Client: The target is a CopC domain-containing protein from Sphingomonas: MRRLILSSAAAMLIAAPAFAHPDLVSSTPAADATVAPTNRVEITFSDKLTAQSVGATLEMVDMPGMRMAAPMKMKAATSVSTDGMTLIATTSKPLPKGTYKLTYHVASADTHGVDGDLAFTVQ

The starting nanobody, numbered sequentially along its chain, is: DVQLQASGGGSVQAGGSLRLSCVASQNISDLGVVGWYRQVPGSQRERVALIVLEDIDYAGSVEGRFTISRDNAKNSIYLQMNNLKPEDSAVYYCRAMNRGDYWGQGTQVTVSS

Folding the sequences together gives this model.
Amino acid sequence: MRRLILSSAAAMLIAAPAFAHPDLVSSTPAADATVAPTNRVEITFSDKLTAQSVGATLEMVDMPGMRMAAPMKMKAATSVSTDGMTLIATTSKPLPKGTYKLTYHVASADTHGVDGDLAFTVQ
Amino acid sequence: DVQLQASGGGSVQAGGSLRLSCVASQNISDLGVVGWYRQVPGSQRERVALIVLEDIDYAGSVEGRFTISRDNAKNSIYLQMNNLKPEDSAVYYCRAMNRGDYWGQGTQVTVSS
């Protein structure tokens, strides 16, 4: 009886015909948050990521007291956490004061890629 | 407070070169942003060149002609300006930013045709 119930529940869970996209669950910094200097941005997703199919670009889009004509690309290393659920971007030193945007591309094993972005402020 | 002293301005003919220097009163190795800005009377101060952590950004009008650098051992920020044009004439200011935001007093660059 337990095996038949689990098979029926698994069939109901498997019966979803659409491919699942990895959805953003949480991030550090949180979206639109103001944080102290940090060298690390983390985004946790609803599904395991394919490490070979992830990428991120970190840009400084504004800084205090002076308008920037265009966003400035920042050198950042991209990796995936050991449990496969978190995209990690790191810089060599804590980010200076400014407004930042992380643009990312992630994929899970059974989907094509999903693009997104995360904005935050360092002060 | 970090105090910045800019120097190296002067008058040159078009096609000439100048090297600006900015000396900081304290160690600058942990400053996250250093850069050069310029201002023509009656206009807003504009970005010329920045070093943000390990990344360098130039205004399009100076790219390929100007080179920003820093020497942390000398607490100094430099701007090498080559192939100068009359439109490069301005007061040049250095800036450093980390927790505070500090500006030098400026140095005049005048390029004649």
């Amino acid at each position: 009886m337990r095996r038949l119930i689990l098979s029926s529940a698994a069939a109901m869970l498997i019966a979803a015909p659409a491919f699942a996209h990895p959805d953003l669950v949480s991030s550090t910094p949180a979206a639109d948050a103001t944080v102290a200097p940090t060298n690390r941005v983390e985004i946790t997703f609803s599904d395991k990521l394919t490490a070979q199919s992830v990428g991120a670009t970190l840009e400084m889009v504004d800084m205090p007291g002076m308008r920037m004509a265009a966003p400035m690309k920042m050198k950042a290393a991209t990796s995936v956490s050991t449990d496969g659920m978190t995209l990690i971007a790191t810089t060599s030193k804590p980010l200076p004061k400014g407004t930042y945007k992380l643009t990312y591309h992630v994929a899970s094993a059974d989907t094509h890629g999903v693009d997104g972005d995360l904005a935050f402020t360092v002060q | 407070d970090v105090q910045l002293q800019a120097s190296g301005g002067g008058s040159v003919q078009a096609g000439g070169s100048l090297r600006l220097s900015c000396v900081a009163s304290q160690n600058i190795s942990d400053l996250g942003v250093v850069g050069w800005y310029r201002q023509v009377p009656g206009s807003q101060r504009e970005r010329v060149a920045l070093i943000v952590l390990e990344d360098i950004d130039y205004a399009g009008s100076v790219e390929g002609r100007f080179t920003i650098s820093r020497d942390n051992a000398k607490n100094s920020i430099y701007l090498q300006m080559n192939n100068l044009k009359p439109e490069d004439s301005a007061v040049y200011y250095c800036r450093a930013m980390n927790r505070g935001d500090y500006w030098g007093q400026g140095t005049q660059v005048t390029v004649s045709s």

Consultant: All structures and outcomes here come from computation, with nothing measured by experiment.

Client: What happens with V52→W, L53→M and R95→A in the nanobody?

Consultant: In CDR2, V52 rests against target M72 and M74, and L53 against M74, K93, L95 and P96. R95 in CDR3 hydrogen-bonds to the target's P64 backbone. The modelled interface deteriorates. The binder shifts, W52 takes over L53's patch, M53 keeps only K93, and A95 loses contact. The bulky tryptophan may displace its neighbour.

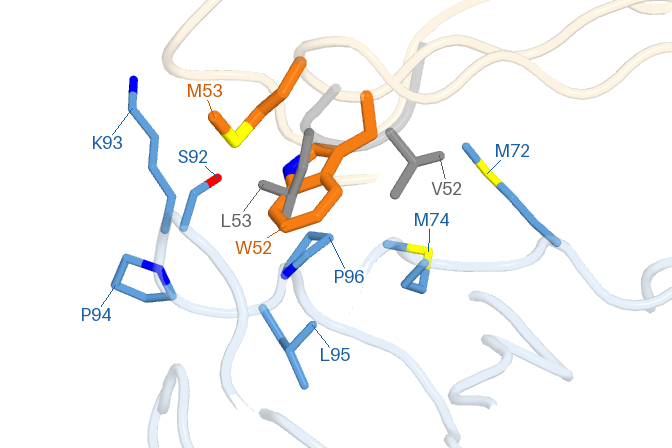
V52→W and L53→M near target M72, M74 and K93 to P96, with old side chains gray, new ones orange and target residues blue. The close-ups each come from a single predicted structure, whose polar contacts are dashed; a bond that most other predictions lack is treated as absent in the text.

Client: Back on the starting design, what about E54→R alone?

Consultant: This CDR2 glutamate touches target K75 and hydrogen-bonds to S92. The modelled interface deteriorates sharply, leaving no reliable binding arrangement. A positive charge probably sits badly near the target's K75 and K93.

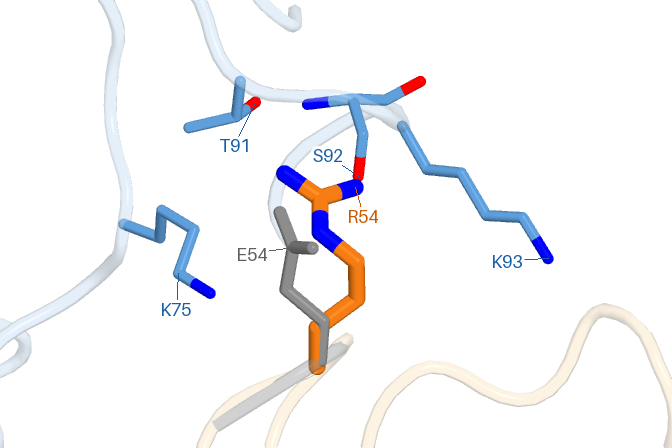
E54→R, overlaid on the earlier pose, with target K75, T91, S92 and K93.

Client: And S29→R, E54→Y, D55→M and M97→Y together?

Consultant: The backbone of S29, in CDR1, bonds to target K93. E54 bonds to S92, D55 touches M74 and K75 and bonds to the latter's backbone, and M97 lies against M63, P64 and K97. There is a large deterioration in the modelled interface, and no dependable placement. Trading two acids for uncharged residues and adding arginine may clash with the target's lysines, though no replacement is isolated.

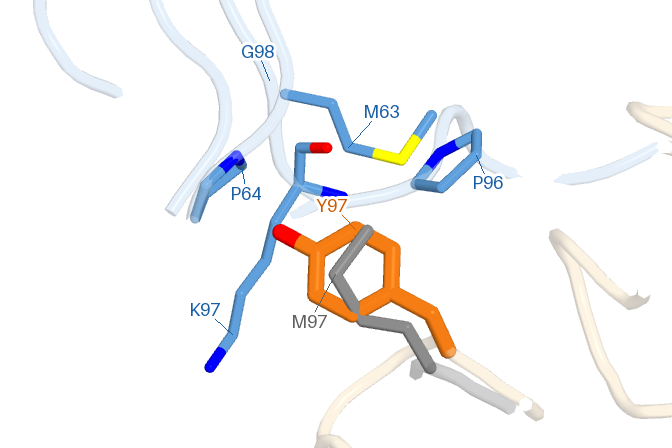
M97→Y with target M63, P64, P96, K97 and G98.

Client: How do D30→M, E54→A and D57→L fare?

Consultant: D30 has no stable contact, E54 has its bond to target S92, and D57 touches M72. The modelled interface deteriorates greatly, and the binder's position becomes uncertain. Alanine cannot make that bond, and losing three acids plausibly weakens attraction to a lysine-rich surface.

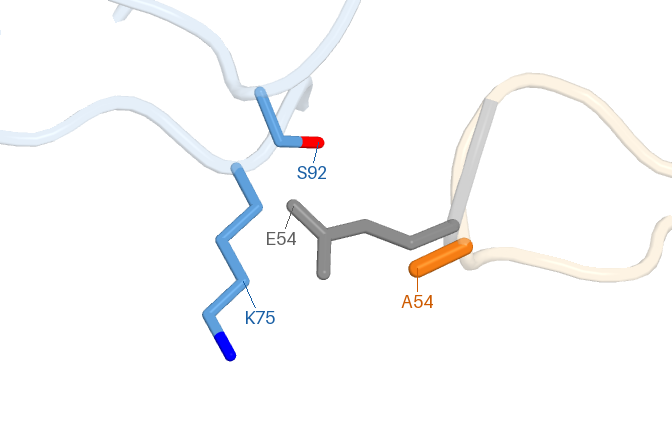
E54→A with target K75 and S92.

Client: What about G32→N, V33→I and M97→Q?

Consultant: In CDR1, G32 grazes target P96, while V33 meets M63 and P96. M97 covers M63, P64 and K97. Here the modelled interface deteriorates severely, with no trustworthy pose. Crowding in CDR1 or a polar glutamine on a largely nonpolar patch could each be responsible.

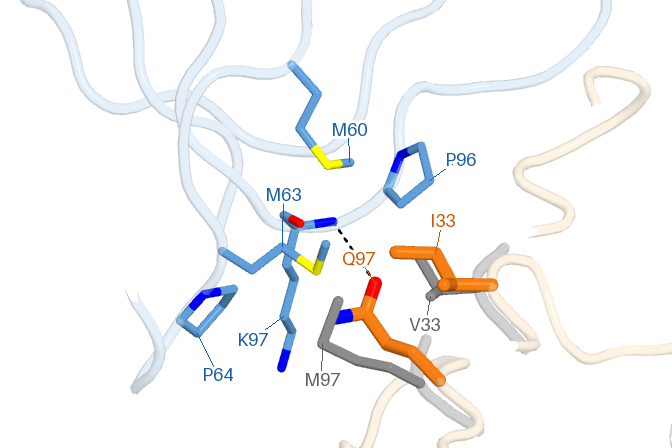
M97→Q and V33→I with target M60, M63, P64, P96 and K97.

Client: Suppose the replacements are S29→G, G32→A and R95→S?

Consultant: S29 bonds to target K93, G32 skims P96, and R95 bonds to the P64 backbone. The modelled interface deteriorates. A32 now sits against P96, but G29 loses its bond and S95 only brushes M66. Framework R45 and W103 also leave target M66, so the short serine may give that loop too little support.

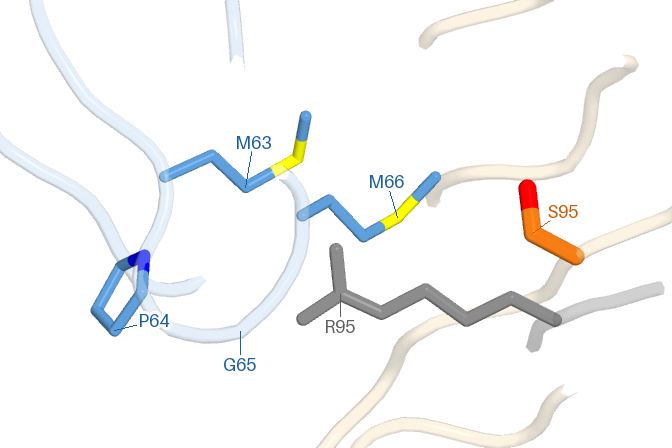
R95→S with target M63, P64, G65 and M66.

Client: What does N98→H do by itself?

Consultant: This CDR3 asparagine only just reaches target K97. With histidine, the modelled interface improves, making this the running best. H98 lies against target P37, L95 and P96, bonds to the P94 backbone, and pairs backbone to backbone with K97. Binder R99 also gains A36 and Q123. Better anchoring of CDR3 seems to outweigh losing the S29 bond and W103's contact with M66.

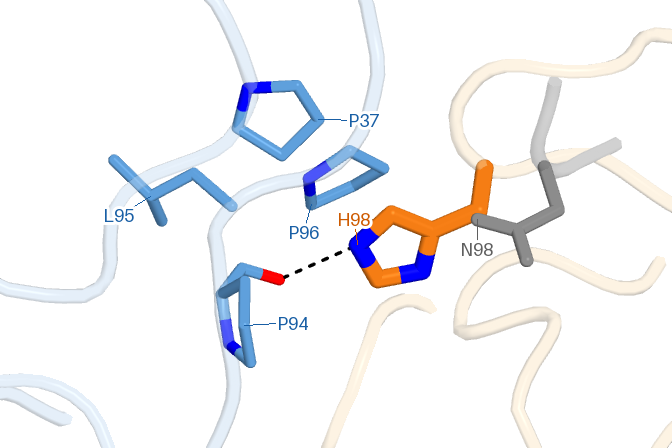
N98→H with target P37, P94, L95 and P96.

Client: Keeping H98, what about I56→D, R95→L and R99→Q?

Consultant: I56 grazes target M72. R95 touches M63 and bonds to P64, while R99 touches A36, P37 and Q123 and bonds to K97 and Q123. The modelled interface deteriorates heavily. The binder moves, D56 and L95 have no lasting contacts, and Q99 retains only P37. Removing both arginines probably loosens CDR3.

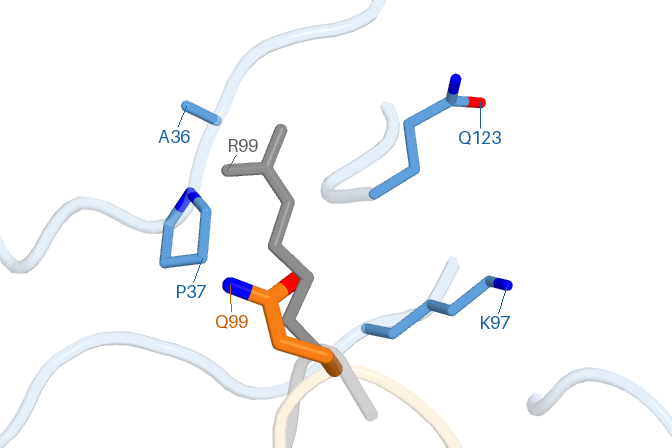
R99→Q with target A36, P37, K97 and Q123.

Client: And L31→F, M97→Y and G100→N on the running best?

Consultant: Neither L31 nor G100 holds a steady contact, and M97 lies on target M63, P64 and K97. The result is an improvement in the modelled interface, and all three carry forward. The pose adjusts, with Y97 covering M63, P96 and K97 and bonding to the K97 backbone. F31 merely brushes K93, N100 stays clear, and S29 regains its bond. Tyrosine's broad ring is a plausible contributor, but it is not isolated and also appears in an earlier variant that deteriorates.

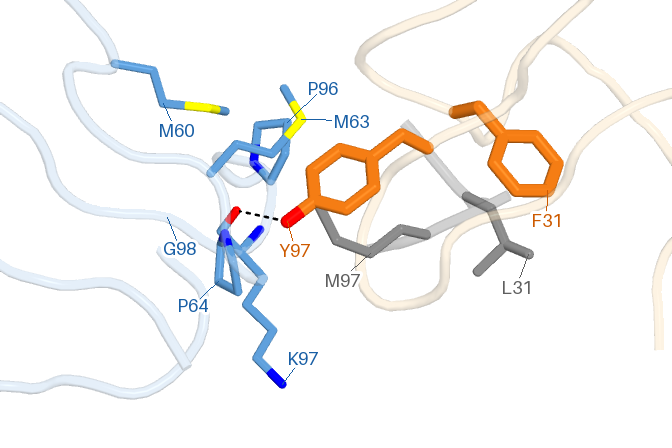
M97→Y and L31→F with target M60, M63, P64, P96, K97 and G98.

Client: What if V52→Y is the only replacement?

Consultant: V52 still sits on target M72 and M74. The modelled interface deteriorates drastically, and no convincing pose emerges. Taken with the tryptophan variant, this suggests that the spot between these methionines lacks room for an aromatic ring.

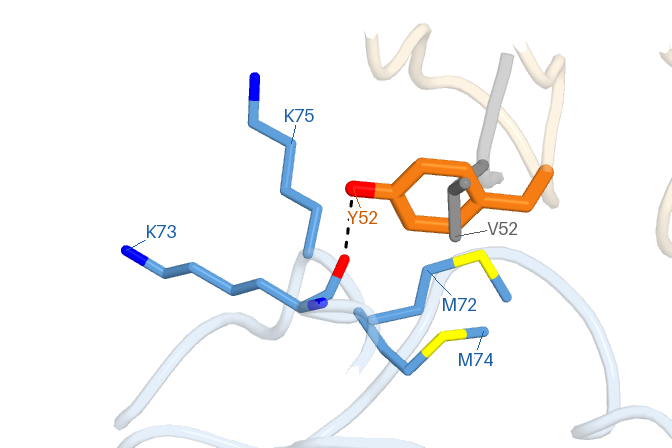
V52→Y with target M72, K73, M74 and K75.

Client: How about D30→W, E54→S, H98→Y and R99→S?

Consultant: D30 has no steady partner, and E54 bonds to target S92. H98 touches P96 and bonds to the P94 and K97 backbones, while R99 touches P37 and bonds to Q123. A large deterioration of the modelled interface follows. W30 and S99 make only glancing contacts, and Y98 meets P37 and P94 and keeps the K97 pairing but loses the P94 bond. S54 still bonds to S92, hinting that charge may matter there too.

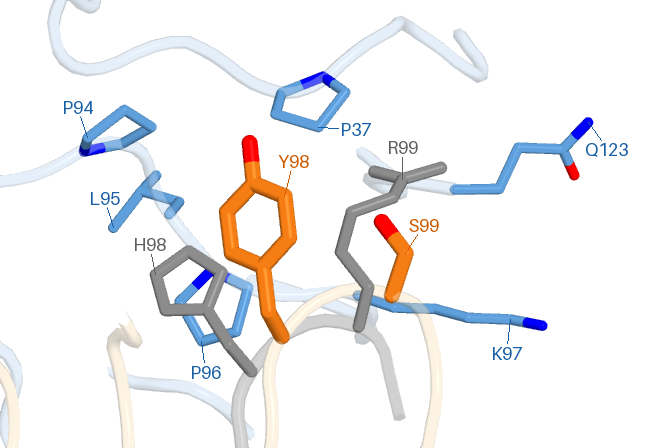
H98→Y and R99→S with target P37, P94, L95, P96, K97 and Q123.

Client: What comes of S29→T, L53→I, E54→D and H98→G?

Consultant: S29 bonds to target K93, L53 touches M74, T91 and K93, and E54 bonds to S92. H98 has its contacts with P94, P96 and K97. The modelled interface improves, and this variant becomes the running best. T29 and D54 preserve their bonds, I53 keeps M74 and T91, and binder G98 retains just the backbone pairing with K97. The contacts do not explain the gain, but the histidine ring appears dispensable in this combination.

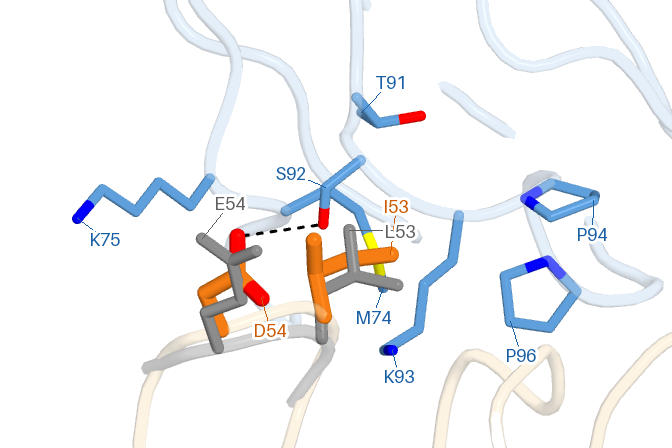
L53→I and E54→D with target M74, K75, T91, S92, K93, P94 and P96.

Client: From there, what about G32→N alone?

Consultant: G32 lightly touches target K93, P94 and P96. The modelled interface deteriorates steeply, without a credible pose. Glycine probably allows a close approach or a loop shape that asparagine cannot, which could also account for the earlier variant containing N32.

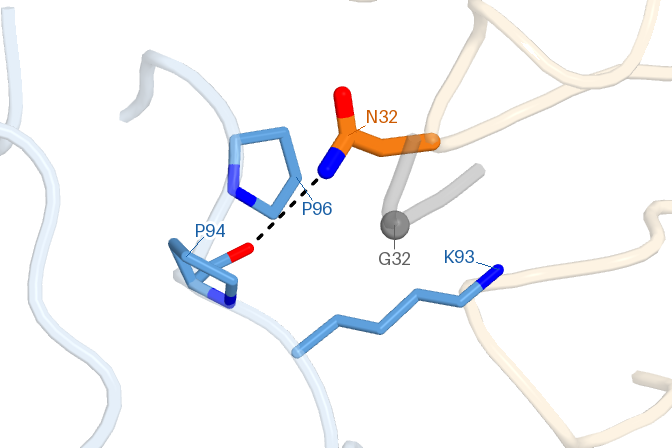
G32→N with target K93, P94 and P96.

Client: And G32→F, V52→Y, D55→W and G98→Y?

Consultant: G32 skims target K93, P94 and P96, V52 rests on M72 and M74, D55 touches K75, and G98 pairs with K97. The modelled interface deteriorates by a wide margin. The binder repositions, with Y52 reaching M60, M63, M72, P96 and K97, and W55 spreading over M74, T91, K93, L95 and P96. F32 and Y98 lose contact, and D54 loses S92. The rings seem to find new surface at the expense of the earlier fit.

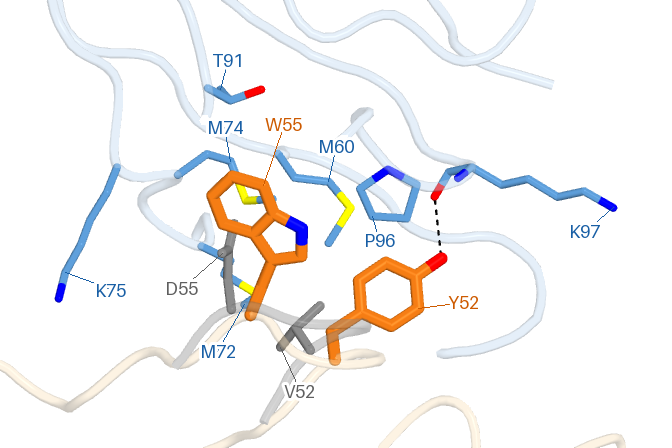
V52→Y and D55→W, with the old binder overlaid on the new pose, and target M60, M72, M74, K75, T91, P96 and K97.

Client: What about G32→P, V52→I, I53→L and Y97→N?

Consultant: G32 grazes the target around P96, V52 meets M72 and M74, and I53 meets M74 and T91. Y97 covers M63, P96 and K97. Together they make the modelled interface deteriorate substantially. P32, I52 and L53 all touch the target, and D54 trades its S92 bond for a salt bridge to K93. However, N97 hardly reaches P96, and the backbone bonds from T29 and G98 disappear. Losing the ring or stiffening CDR1 may be the cause.

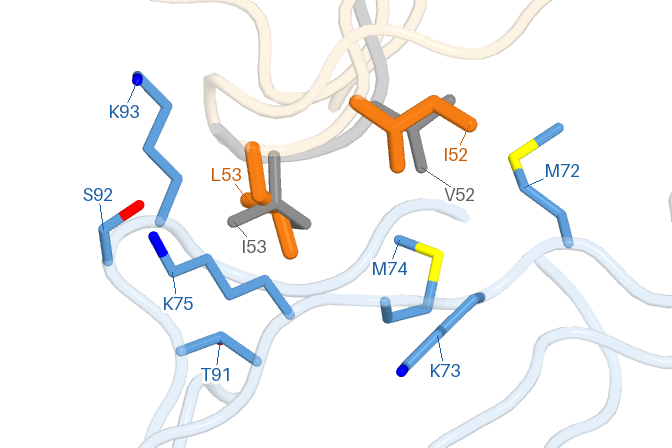
I53→L and V52→I with target M72, K73, M74, K75, T91, S92 and K93.

Client: And G32→A, D55→E, Y97→D and R99→Y?

Consultant: G32 skims the target near P96, D55 touches K75, Y97 spans M63, P96 and K97, and R99 touches P37. The modelled interface deteriorates strongly. In a shifted pose, A32 meets P96, E55 keeps K75 and Y99 keeps P37, but D97 loses contact and G98 no longer pairs with K97. A small charged residue is probably a poor substitute for tyrosine on this patch.

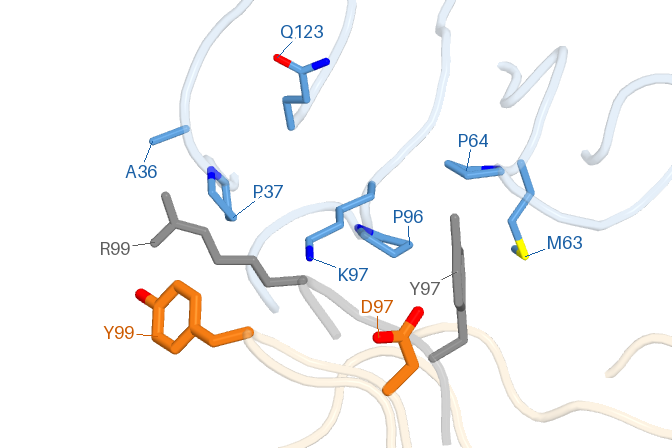
Y97→D and R99→Y with target A36, P37, M63, P64, P96, K97 and Q123.

Client: Which design is best overall?

Consultant: It carries S29→T, L31→F, L53→I, E54→D, M97→Y, N98→G and G100→N. Its modelled interface is confidently predicted and improves greatly on the start. Its sequence is: DVQLQASGGGSVQAGGSLRLSCVASQNITDFGVVGWYRQVPGSQRERVALIVIDDIDYAGSVEGRFTISRDNAKNSIYLQMNNLKPEDSAVYYCRAYGRNDYWGQGTQVTVSS

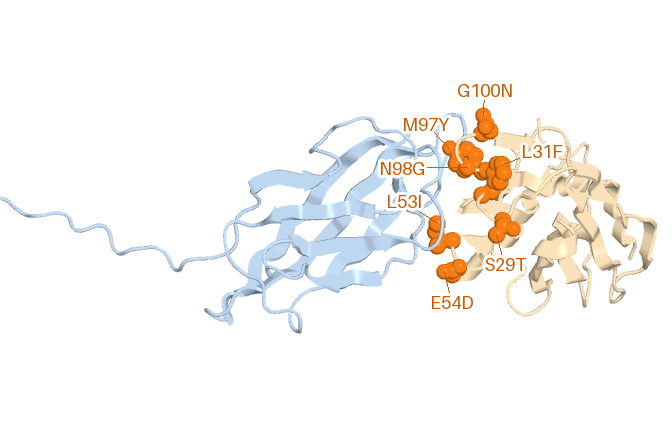
The final complex, with the target pale blue, the binder pale orange and side chains that differ from the start as orange spheres.

Client: What does this target want from a binder?

Consultant: The predictions favor compact nonpolar residues at binder positions 33, 52 and 53, against target M72, M74 and T91. They favor an acid at 54, bonding to target S92 near the lysines, and glycine at 32. Binder T29 bonds to K93 through its backbone, while framework Y37 and W103 meet target M66.

In CDR3, they favor a large, mostly nonpolar residue at 97, such as tyrosine, over target M63, P96 and K97. Position 98 should preserve backbone pairing with K97, as histidine and glycine do. The best design also keeps R95, R99 and D55, though these are only ever replaced in combination.

The clearest things to avoid are arginine at 54, tyrosine at 52 and asparagine at 32, each predicted to be very damaging alone. Grouped replacements also caution against small polar residues at 97 and against stripping acids from CDR2.